# Designing an antibody Fv against an ArsR family transcriptional regulator

The target is an ArsR family transcriptional regulator: MSLDLPDTHRTAPEATPVPPERMVAQAQAAAGFLKALSHEGRLMILCHLSNGERSVTELETLLSTRQAAVSQQLARLRQDGLVSARREGKTIWYSIADPKVSRAVAMLYDMFCRP

The starting binder, numbered sequentially along each chain, is: VH: EVQLVESGGGLVQPGGSLRLSCAASGFTLSDDIMNWVRQAPGKGLEWVGEIYNEANGDTTHYAESVKGRFTISRDDSKNSLYLQMNSLKTEDTAVYYCARQKLPTPERKKKGDDDAPWGQGTTVTVSS VL: DIVMTQTPLSLSVTPGQPASISCKSSQSLLTRNGKNQLNWVLQKPGQSPQRLIYEASNRDSGVPDRFSGSGSGTDFTLKISRVEAEDVGVYYCMQDYSPWTFGQGTKLEIK

The predicted pose of the binder on its target:
Amino acid sequence: MSLDLPDTHRTAPEATPVPPERMVAQAQAAAGFLKALSHEGRLMILCHLSNGERSVTELETLLSTRQAAVSQQLARLRQDGLVSARREGKTIWYSIADPKVSRAVAMLYDMFCRP
Amino acid sequence: EVQLVESGGGLVQPGGSLRLSCAASGFTLSDDIMNWVRQAPGKGLEWVGEIYNEANGDTTHYAESVKGRFTISRDDSKNSLYLQMNSLKTEDTAVYYCARQKLPTPERKKKGDDDAPWGQGTTVTVSS
Amino acid sequence: DIVMTQTPLSLSVTPGQPASISCKSSQSLLTRNGKNQLNWVLQKPGQSPQRLIYEASNRDSGVPDRFSGSGSGTDFTLKISRVEAEDVGVYYCMQDYSPWTFGQGTKLEIK
């Protein structure tokens, strides 16, 4: 529906307030997303996945850490819908599934990894 | 030596349930992808489902014909694989096999012996 | 689903003569690691299946060298250089690139 009212355009820069229950749900979703990212190991995994799909073995090598630790962090990311897995023979390839992850990783890279 | 032994088959009426077991020896089940495969009388081999290794989160996948009715699980303490079959149909009548898809590790890259055993199978008959 | 097509579906062979079975897949079974995810499985009468060949051309332990596998991508062949009476059974090609699918089987009989 158009809100094209000449006299109210001056006062319409404010969007219709989000109902309180919807604001809580949005905040809960955003907090859940941030909690999923708030781990050094998970951030490093997501950073590497931004450069292409990786197997558990490749991630273990790239992170210089135990396979069990990588597996636990991938399980959390998969449970939260942030990564997905694709099988190709004897290798399971992981990739970013949620576009918000790609945006967040890029933002964090720009904030912390640029000179 | 590497061995797989299925058990738990039997006669059951349509709509019934049965749990099949697959006991493994000579290797650690949670290191590999494990599969259930069935063979109806006089027919060829049909894949039923899989469970991923522990490193890949024990993720399961199922053939469309059994999805929602069958559940694969693994008990690492007993080195055993399970197939829970619910809402059984006459077309589920078959010999059921568990089978290994061995995954490479640094220690196993050059091994070529008895890497992917099939069990001897267990018979499920679904009949009124 | 990857469709596996075997030919022939039945094969009658005089002992000592060669046999050849073709398997075609609906998509490439070649992984980025250079491995063809194609297996050959034999089911002898009254027995469970046993794998003969993995990754298209590697024989399992205890499999006689008269069995050989070849091919890549979508086209694969199992050859038996000299068929023996013990080779009777049904031969399946099977892909493990994705969730497993099997060919229809080739029944090998002795003439």
């Amino acid at each position: 529906m158009s809100l094209d009212l000449p006299d109210t355009h001056r006062t319409a820069p404010e969007a219709t307030p989000v109902p309180p229950e919807r604001m809580v749900a949005q905040a809960q979703a955003a907090a859940g997303f941030l909690k999923a990212l708030s781990h050094e190991g998970r951030l490093m995994i997501l950073c590497h996945l931004s450069n292409g799909e990786r197997s558990v073995t490749e991630l273990e090598t790239l992170l210089s850490t135990r396979q069990a630790a990588v597996s636990q962090q991938l399980a959390r990311l998969r449970q939260d819908g942030l990564v997905s897995a694709r099988r190709e023979g004897k290798t399971i390839w992981y990739s970013i599934a949620d576009p918000k992850v790609s945006r967040a990783v890029a933002m964090l890279y720009d904030m912390f990894c640029r000179p | 030596e590497v061995q797989l032994v299925e058990s738990g088959g039997g006669l059951v009426q349509p709509g019934g349930s049965l749990r099949l077991s697959c006991a493994a020896s000579g290797f650690t089940l949670s290191d590999d992808i494990m599969n259930w495969v069935r063979q109806a009388p006089g027919k060829g081999l049909e894949w039923v489902g899989e469970i991923y290794n522990e490193a890949n989160g024990d993720t399961t996948h199922y053939a469309e014909s059994v999805k929602g009715r069958f559940t694969i699980s693994r008990d690492d303490s007993k080195n055993s694989l399970y197939l829970q079959m619910n809402s059984l149909k006459t077309e589920d009548t078959a010999v059921y096999y568990c089978a290994r898809q061995k995954l490479p590790t640094p220690e196993r890259k050059k091994k070529g012996d008895d890497d992917a055993p099939w069990g001897q199978g267990t018979t499920v008959t679904v009949s009124s | 689903d990857i469709v596996m097509t075997q030919t022939p579906l039945s094969l009658s062979v005089t002992p000592g003569q060669p046999a050849s079975i073709s398997c075609k897949s609906s998509q490439s079974l070649l992984t980025r690691n250079g491995k063809n995810q194609l297996n050959w499985v034999l089911q002898k009468p009254g027995q469970s299946p046993q794998r003969l060949i993995y990754e298209a051309s590697n024989r399992d332990s205890g499999v006689p060298d008269r069995f050989s596998g070849s091919g890549s991508g979508t086209d694969f062949t199992l050859k038996i250089s000299r068929v023996e009476a013990e080779d009777v059974g049904v031969y399946y090609c099977m892909q493990d690139y994705s969730p497993w699918t099997f060919g229809q089987g080739t029944k090998l009989e002795i003439k």

All structures and binding effects described here are computed, not measured.

## 1. VL Q37R

What consequence does VL Q37R have for binding? Predicted binding becomes much weaker, so the starting design remains the template, the best design so far.

VL Gln37, in CDR-L1, rests against Gly89 in a target loop. With arginine, no reliable complex emerges. A longer, positive side chain may be hard to accommodate so near target Lys90.

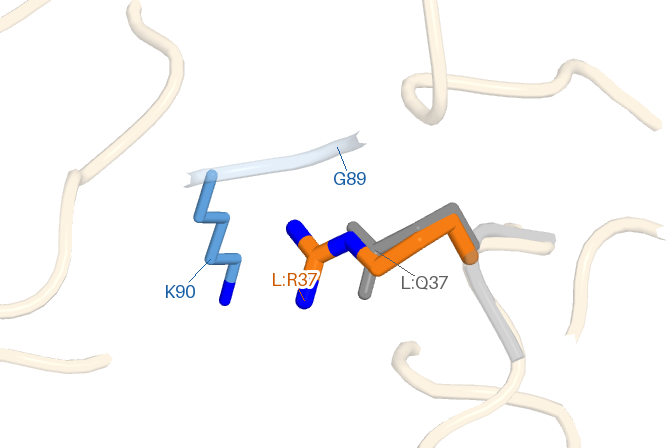
VL Q37R is overlaid on the template's pose near target Gly89 and Lys90, with the old side chain gray, the new one orange and target residues blue. Only one of the repeated predictions is pictured each time, with dashes for its possible hydrogen bonds; the text goes by what most predictions agree on, which may be fewer bonds.

## 2. VL T31L

Can the VL T31L candidate out-bind the template? No, it is predicted to fall far short.

VL Thr31, also in CDR-L1, lies against target Glu88. The leucine candidate cannot be placed with confidence, which suggests that a small, polar residue suits this charged surface better than a larger hydrocarbon.

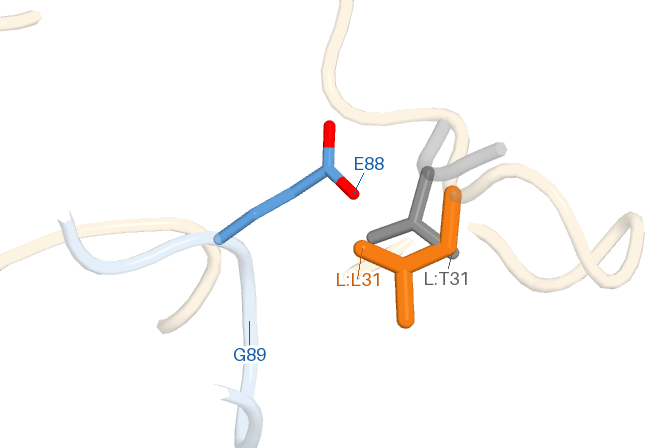
VL T31L is shown with target Glu88 and Gly89.

## 3. VH Q101W

Might the VH Q101W candidate bind the target more poorly? Yes, much poorer binding is expected.

VH Gln101, in CDR-H3, hydrogen-bonds to target Arg87 and the backbone of Gly89. Tryptophan leaves the binding arrangement uncertain. Its rigid double ring may be too bulky for this space.

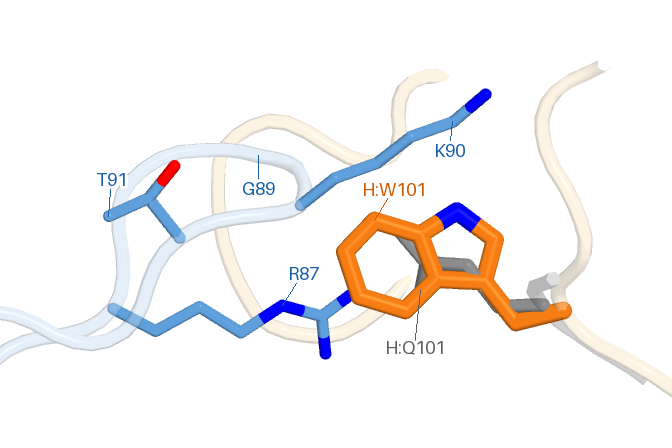
VH Q101W is overlaid on the template's pose beside target Arg87, Gly89, Lys90 and Thr91.

## 4. VL Q37M

In short, what is the expected effect of VL Q37M? It is expected to diminish binding greatly.

Methionine keeps glutamine's contact with target Gly89 and also reaches Lys90, while VL Ser98 gains a backbone hydrogen bond with target Arg87. These additions do not explain the loss. Since arginine also fares badly, the position may prefer glutamine's neutral, polar amide.

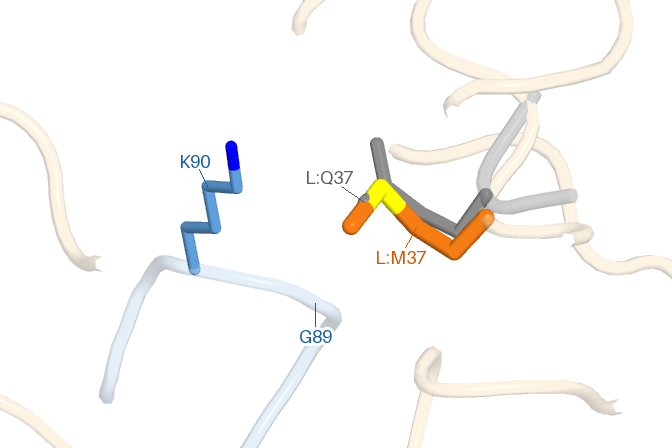
VL Q37M is shown with target Gly89 and Lys90.

## 5. VL S98W

If the VL S98W candidate were built, would it beat the template? Probably not; its predicted binding is far weaker.

VL Ser98, in CDR-L3, only grazes target Arg87, yet tryptophan here yields no dependable pose. A light contact need not mean spare room, and the large ring may crowd its surroundings.

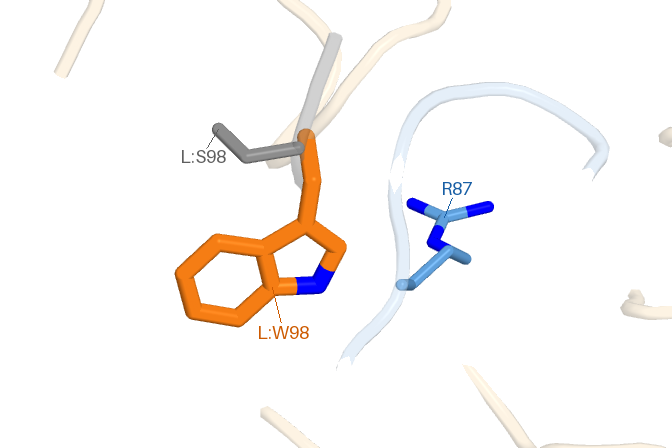
VL S98W is shown beside target Arg87.

## 6. VH N56G

Does VH N56G damage the interface? Yes, binding is predicted to suffer.

VH Asn56, in CDR-H2, sits against target Ile92 and hydrogen-bonds to Tyr94. Glycine merely brushes these two, along with target Arg78 and Ala85. The binder shifts, and new hydrogen bonds link VH Tyr52, VH Ala55 and VL Asn33 to target Arg87, Tyr94 and Thr91, respectively. They apparently cannot make up for the missing side chain.

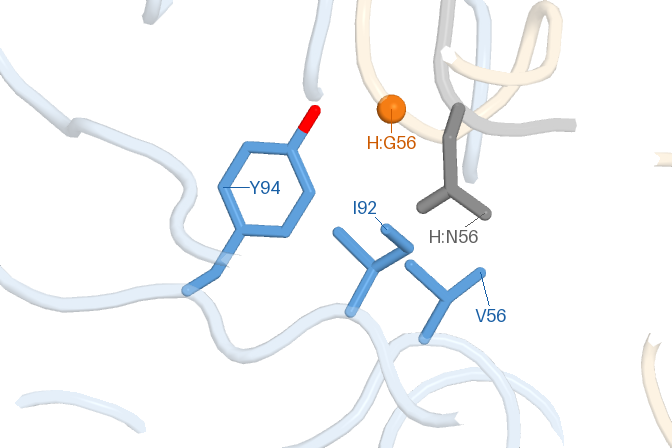
VH N56G is shown with target Val56, Ile92 and Tyr94.

## 7. VL D96E

What does VL D96E do to binding? Computed binding becomes much weaker.

VL Asp96, in CDR-L3, makes a backbone hydrogen bond with target Arg87. Glutamate preserves the charge, but the candidate finds no convincing position on the target. One extra methylene may be enough to upset the local fit.

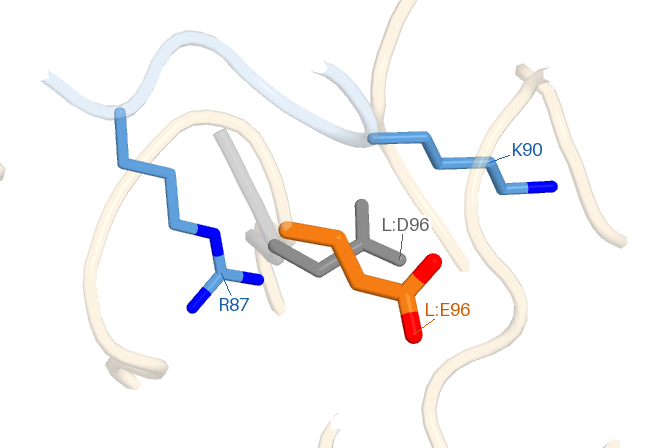
VL D96E is overlaid on the template's pose near target Arg87 and Lys90.

## 8. VH Q101E

Can the VH Q101E candidate out-bind the template? Yes, it is predicted to, and it becomes the new template.

Glutamine's hydrogen bonds to target Arg87 and Gly89 give way to salt bridges with Arg87 and Lys90, plus packing against Lys90. The pose shifts, and VL Asp96 also forms a salt bridge with that lysine. An acid complements these two basic residues, though the benefit may come from the adjusted fit as well as from charge.

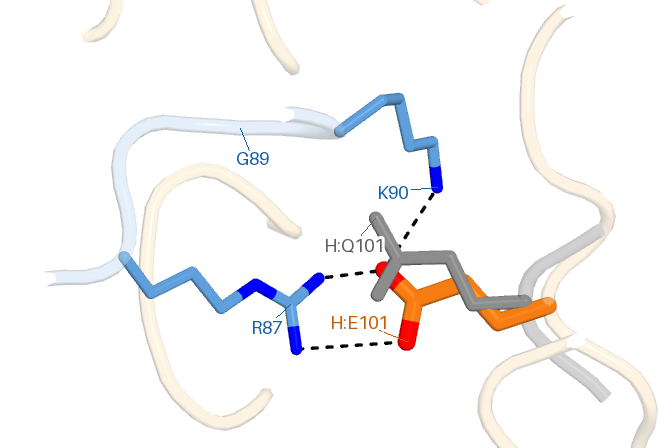
VH Q101E is shown with target Arg87, Gly89 and Lys90.

## 9. VL R32G

Might the VL R32G candidate bind more poorly? No; predicted binding is similar, and the template keeps arginine.

VL Arg32, in CDR-L1, forms salt bridges with target Glu53 and Glu88, leans on Trp93 and has a backbone hydrogen bond with Glu88. Glycine retains only the backbone bond. Arginine also lies close to target Arg86, so relief from repulsion may offset the lost attractions.

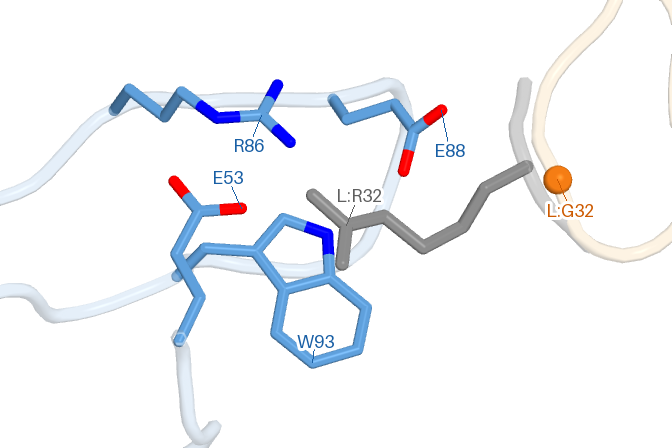
VL R32G is shown with target Glu53, Arg86, Glu88 and Trp93.

## 10. VH N56L

Briefly, how should VH N56L affect binding? It is expected to weaken binding sharply.

Leucine is close to asparagine in size and might pack against target Ile92, but its side chain cannot hydrogen-bond to Tyr94. No trustworthy complex results. Together with the glycine candidate, this suggests that the amide matters.

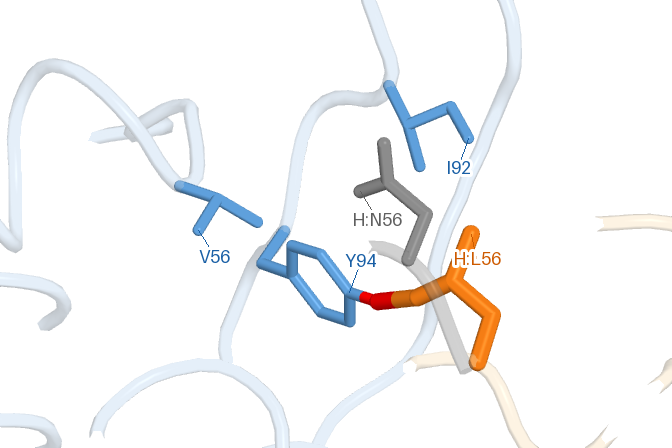
VH N56L is shown with target Val56, Ile92 and Tyr94.

## 11. VH P104E

Assuming the VH P104E candidate were built, would it beat the template? Probably not; they are predicted to be about even, so proline stays.

VH Pro104, in CDR-H3, touches target Lys90. Glutamate keeps that contact and adds a hydrogen bond between the two backbones, while VH Leu103 reaches target Ile92. The new carboxylate forms no salt bridge, which may be why it brings no clear gain.

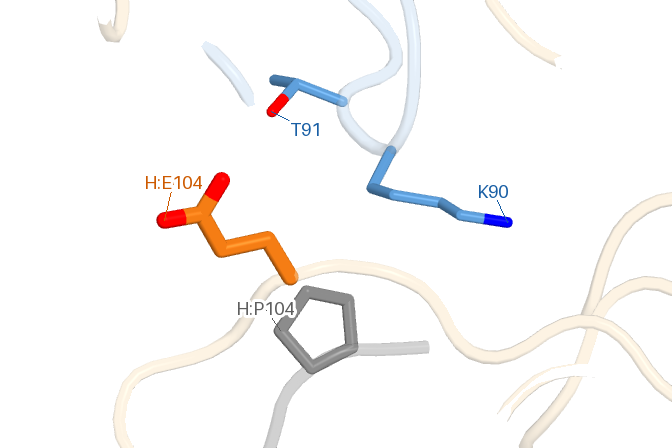
VH P104E is shown with target Lys90 and Thr91.

## 12. VL D96E

Does VL D96E damage the interface now that the template carries VH Glu101? Yes, modelled binding suffers.

Glutamate retains both of aspartate's interactions, the backbone hydrogen bond with target Arg87 and the salt bridge with Lys90, so the contacts do not account for the decline. Losses on both templates suggest that the shorter acid fits better.

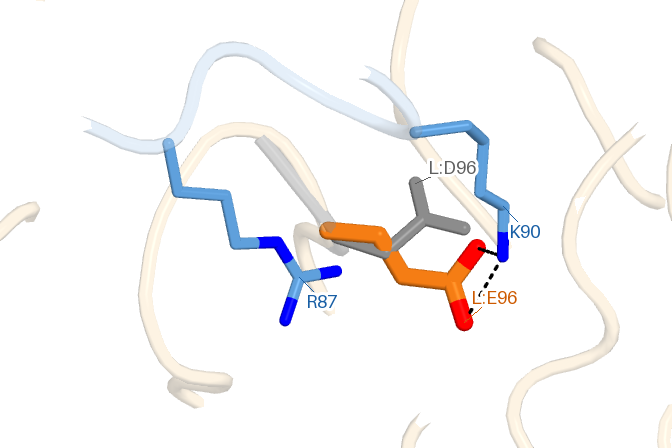
VL D96E is shown with target Arg87 and Lys90.

## 13. VH Y52W

What consequence does VH Y52W have for binding? Predicted binding becomes stronger, and the mutation joins VH Q101E in the template.

VH Tyr52, in CDR-H2, rests on target Ile92. Tryptophan covers both Ile92 and Ala85, and VH Ile33 comes into contact with target Arg87. The broader ring probably buries more of the nonpolar patch on the target's strands.

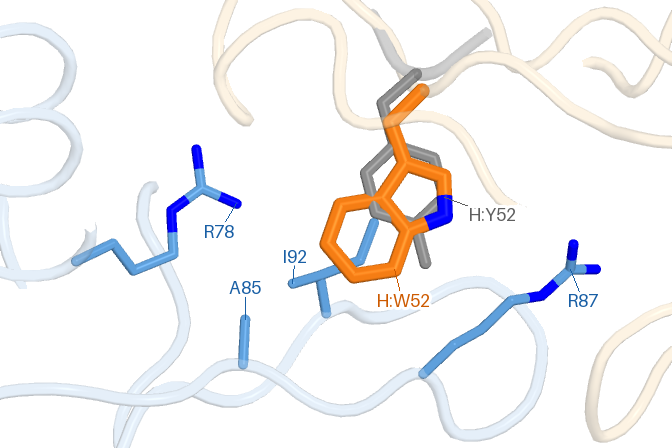
VH Y52W is shown with target Arg78, Ala85, Arg87 and Ile92.

## 14. VH E101F

Can the VH E101F candidate out-bind the template? No, the prediction is roughly a tie, and glutamate is kept.

Phenylalanine trades the salt bridges with target Arg87 and Lys90 for packing against both and against Gly89. VH Trp52 gains contact with Arg87 as VH Ile33 loses it. VH Lys102 and VL Ser98 gain backbone hydrogen bonds with target Lys90 and Arg87, respectively, while VL Asp96 loses its salt bridge.

The new contacts seem to compensate for the lost charge pairs. A single ring may fit where tryptophan does not, although the two are tried on different templates.

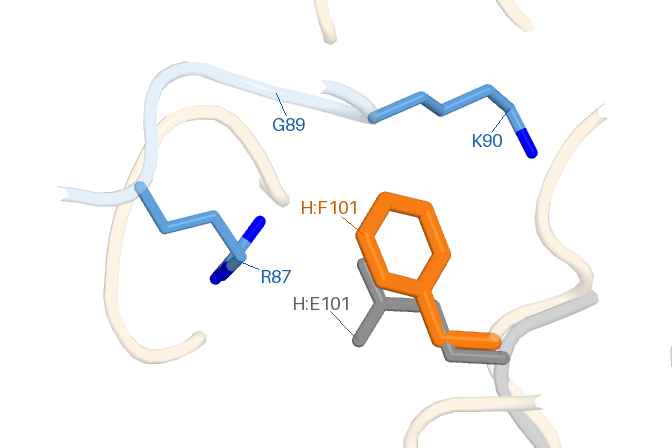
VH E101F is shown with target Arg87, Gly89 and Lys90.

## 15. VL T31R

Might the VL T31R candidate bind more poorly? Yes, far poorer binding is expected.

Arginine gives up threonine's contact with target Glu88, instead lying against Lys90 and hydrogen-bonding to Thr91. VL Arg32 loses its backbone bond with Glu88, though VL Tyr97 gains a hydrogen bond to that residue. As with leucine, size may be the problem, perhaps compounded by a positive charge beside the lysine.

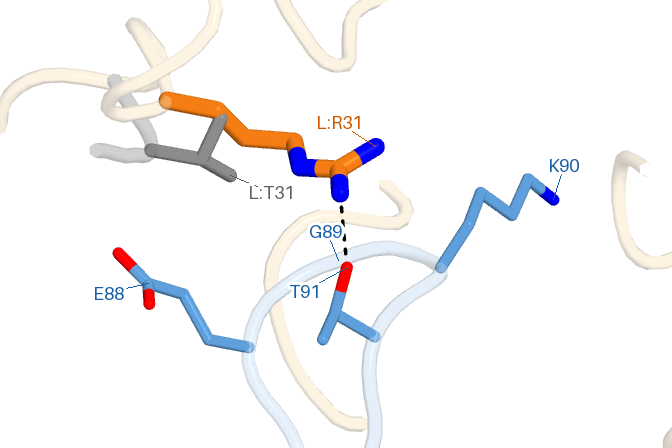
VL T31R is shown with target Glu88, Gly89, Lys90 and Thr91.

## What this target wants from a binder

The best design carries VH Y52W+Q101E: VH: EVQLVESGGGLVQPGGSLRLSCAASGFTLSDDIMNWVRQAPGKGLEWVGEIWNEANGDTTHYAESVKGRFTISRDDSKNSLYLQMNSLKTEDTAVYYCAREKLPTPERKKKGDDDAPWGQGTTVTVSS VL: DIVMTQTPLSLSVTPGQPASISCKSSQSLLTRNGKNQLNWVLQKPGQSPQRLIYEASNRDSGVPDRFSGSGSGTDFTLKISRVEAEDVGVYYCMQDYSPWTFGQGTKLEIK

It is predicted to bind far better than the starting design, with moderate confidence in the modelled interface.

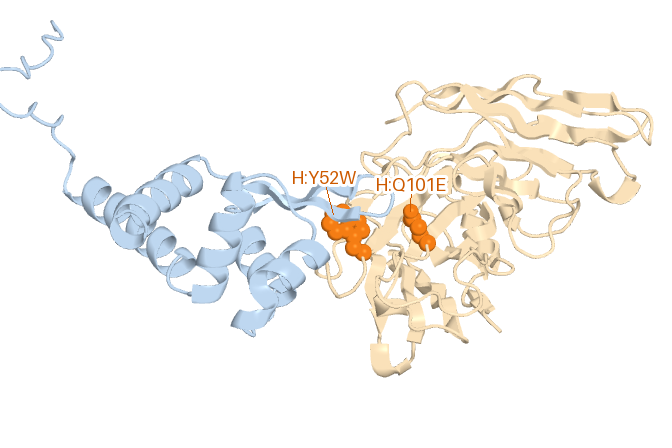
The whole final complex is shown with the target pale blue, the binder pale orange and the VH Y52W+Q101E side chains as orange spheres.

The predictions favor a binder that grips the target's strands and connecting loop from Ala85 to Tyr94. Target Arg87 and Lys90 pair with acids: VH Glu50 meets the arginine, VL Asp96 the lysine, and VH Glu101 both. Phenylalanine serves about as well at VH 101, so charge is not the only solution there. The nonpolar patch at target Ala85 and Ile92 favors the broad ring of VH Trp52, with VH Asn56 supplying an amide for target Tyr94.

Around target Glu88 and Gly89, where VL Tyr97 also makes contact, the predictions favor keeping the small VL Thr31 and the neutral, polar VL Gln37. VL Arg32 and VH Pro104 each tolerate the one replacement tried. The changes the predictions disfavor are tryptophan at VH 101 or VL 98, larger residues at VL 31, a longer acid at VL 96, and loss of the amide at VL 37 or VH 56.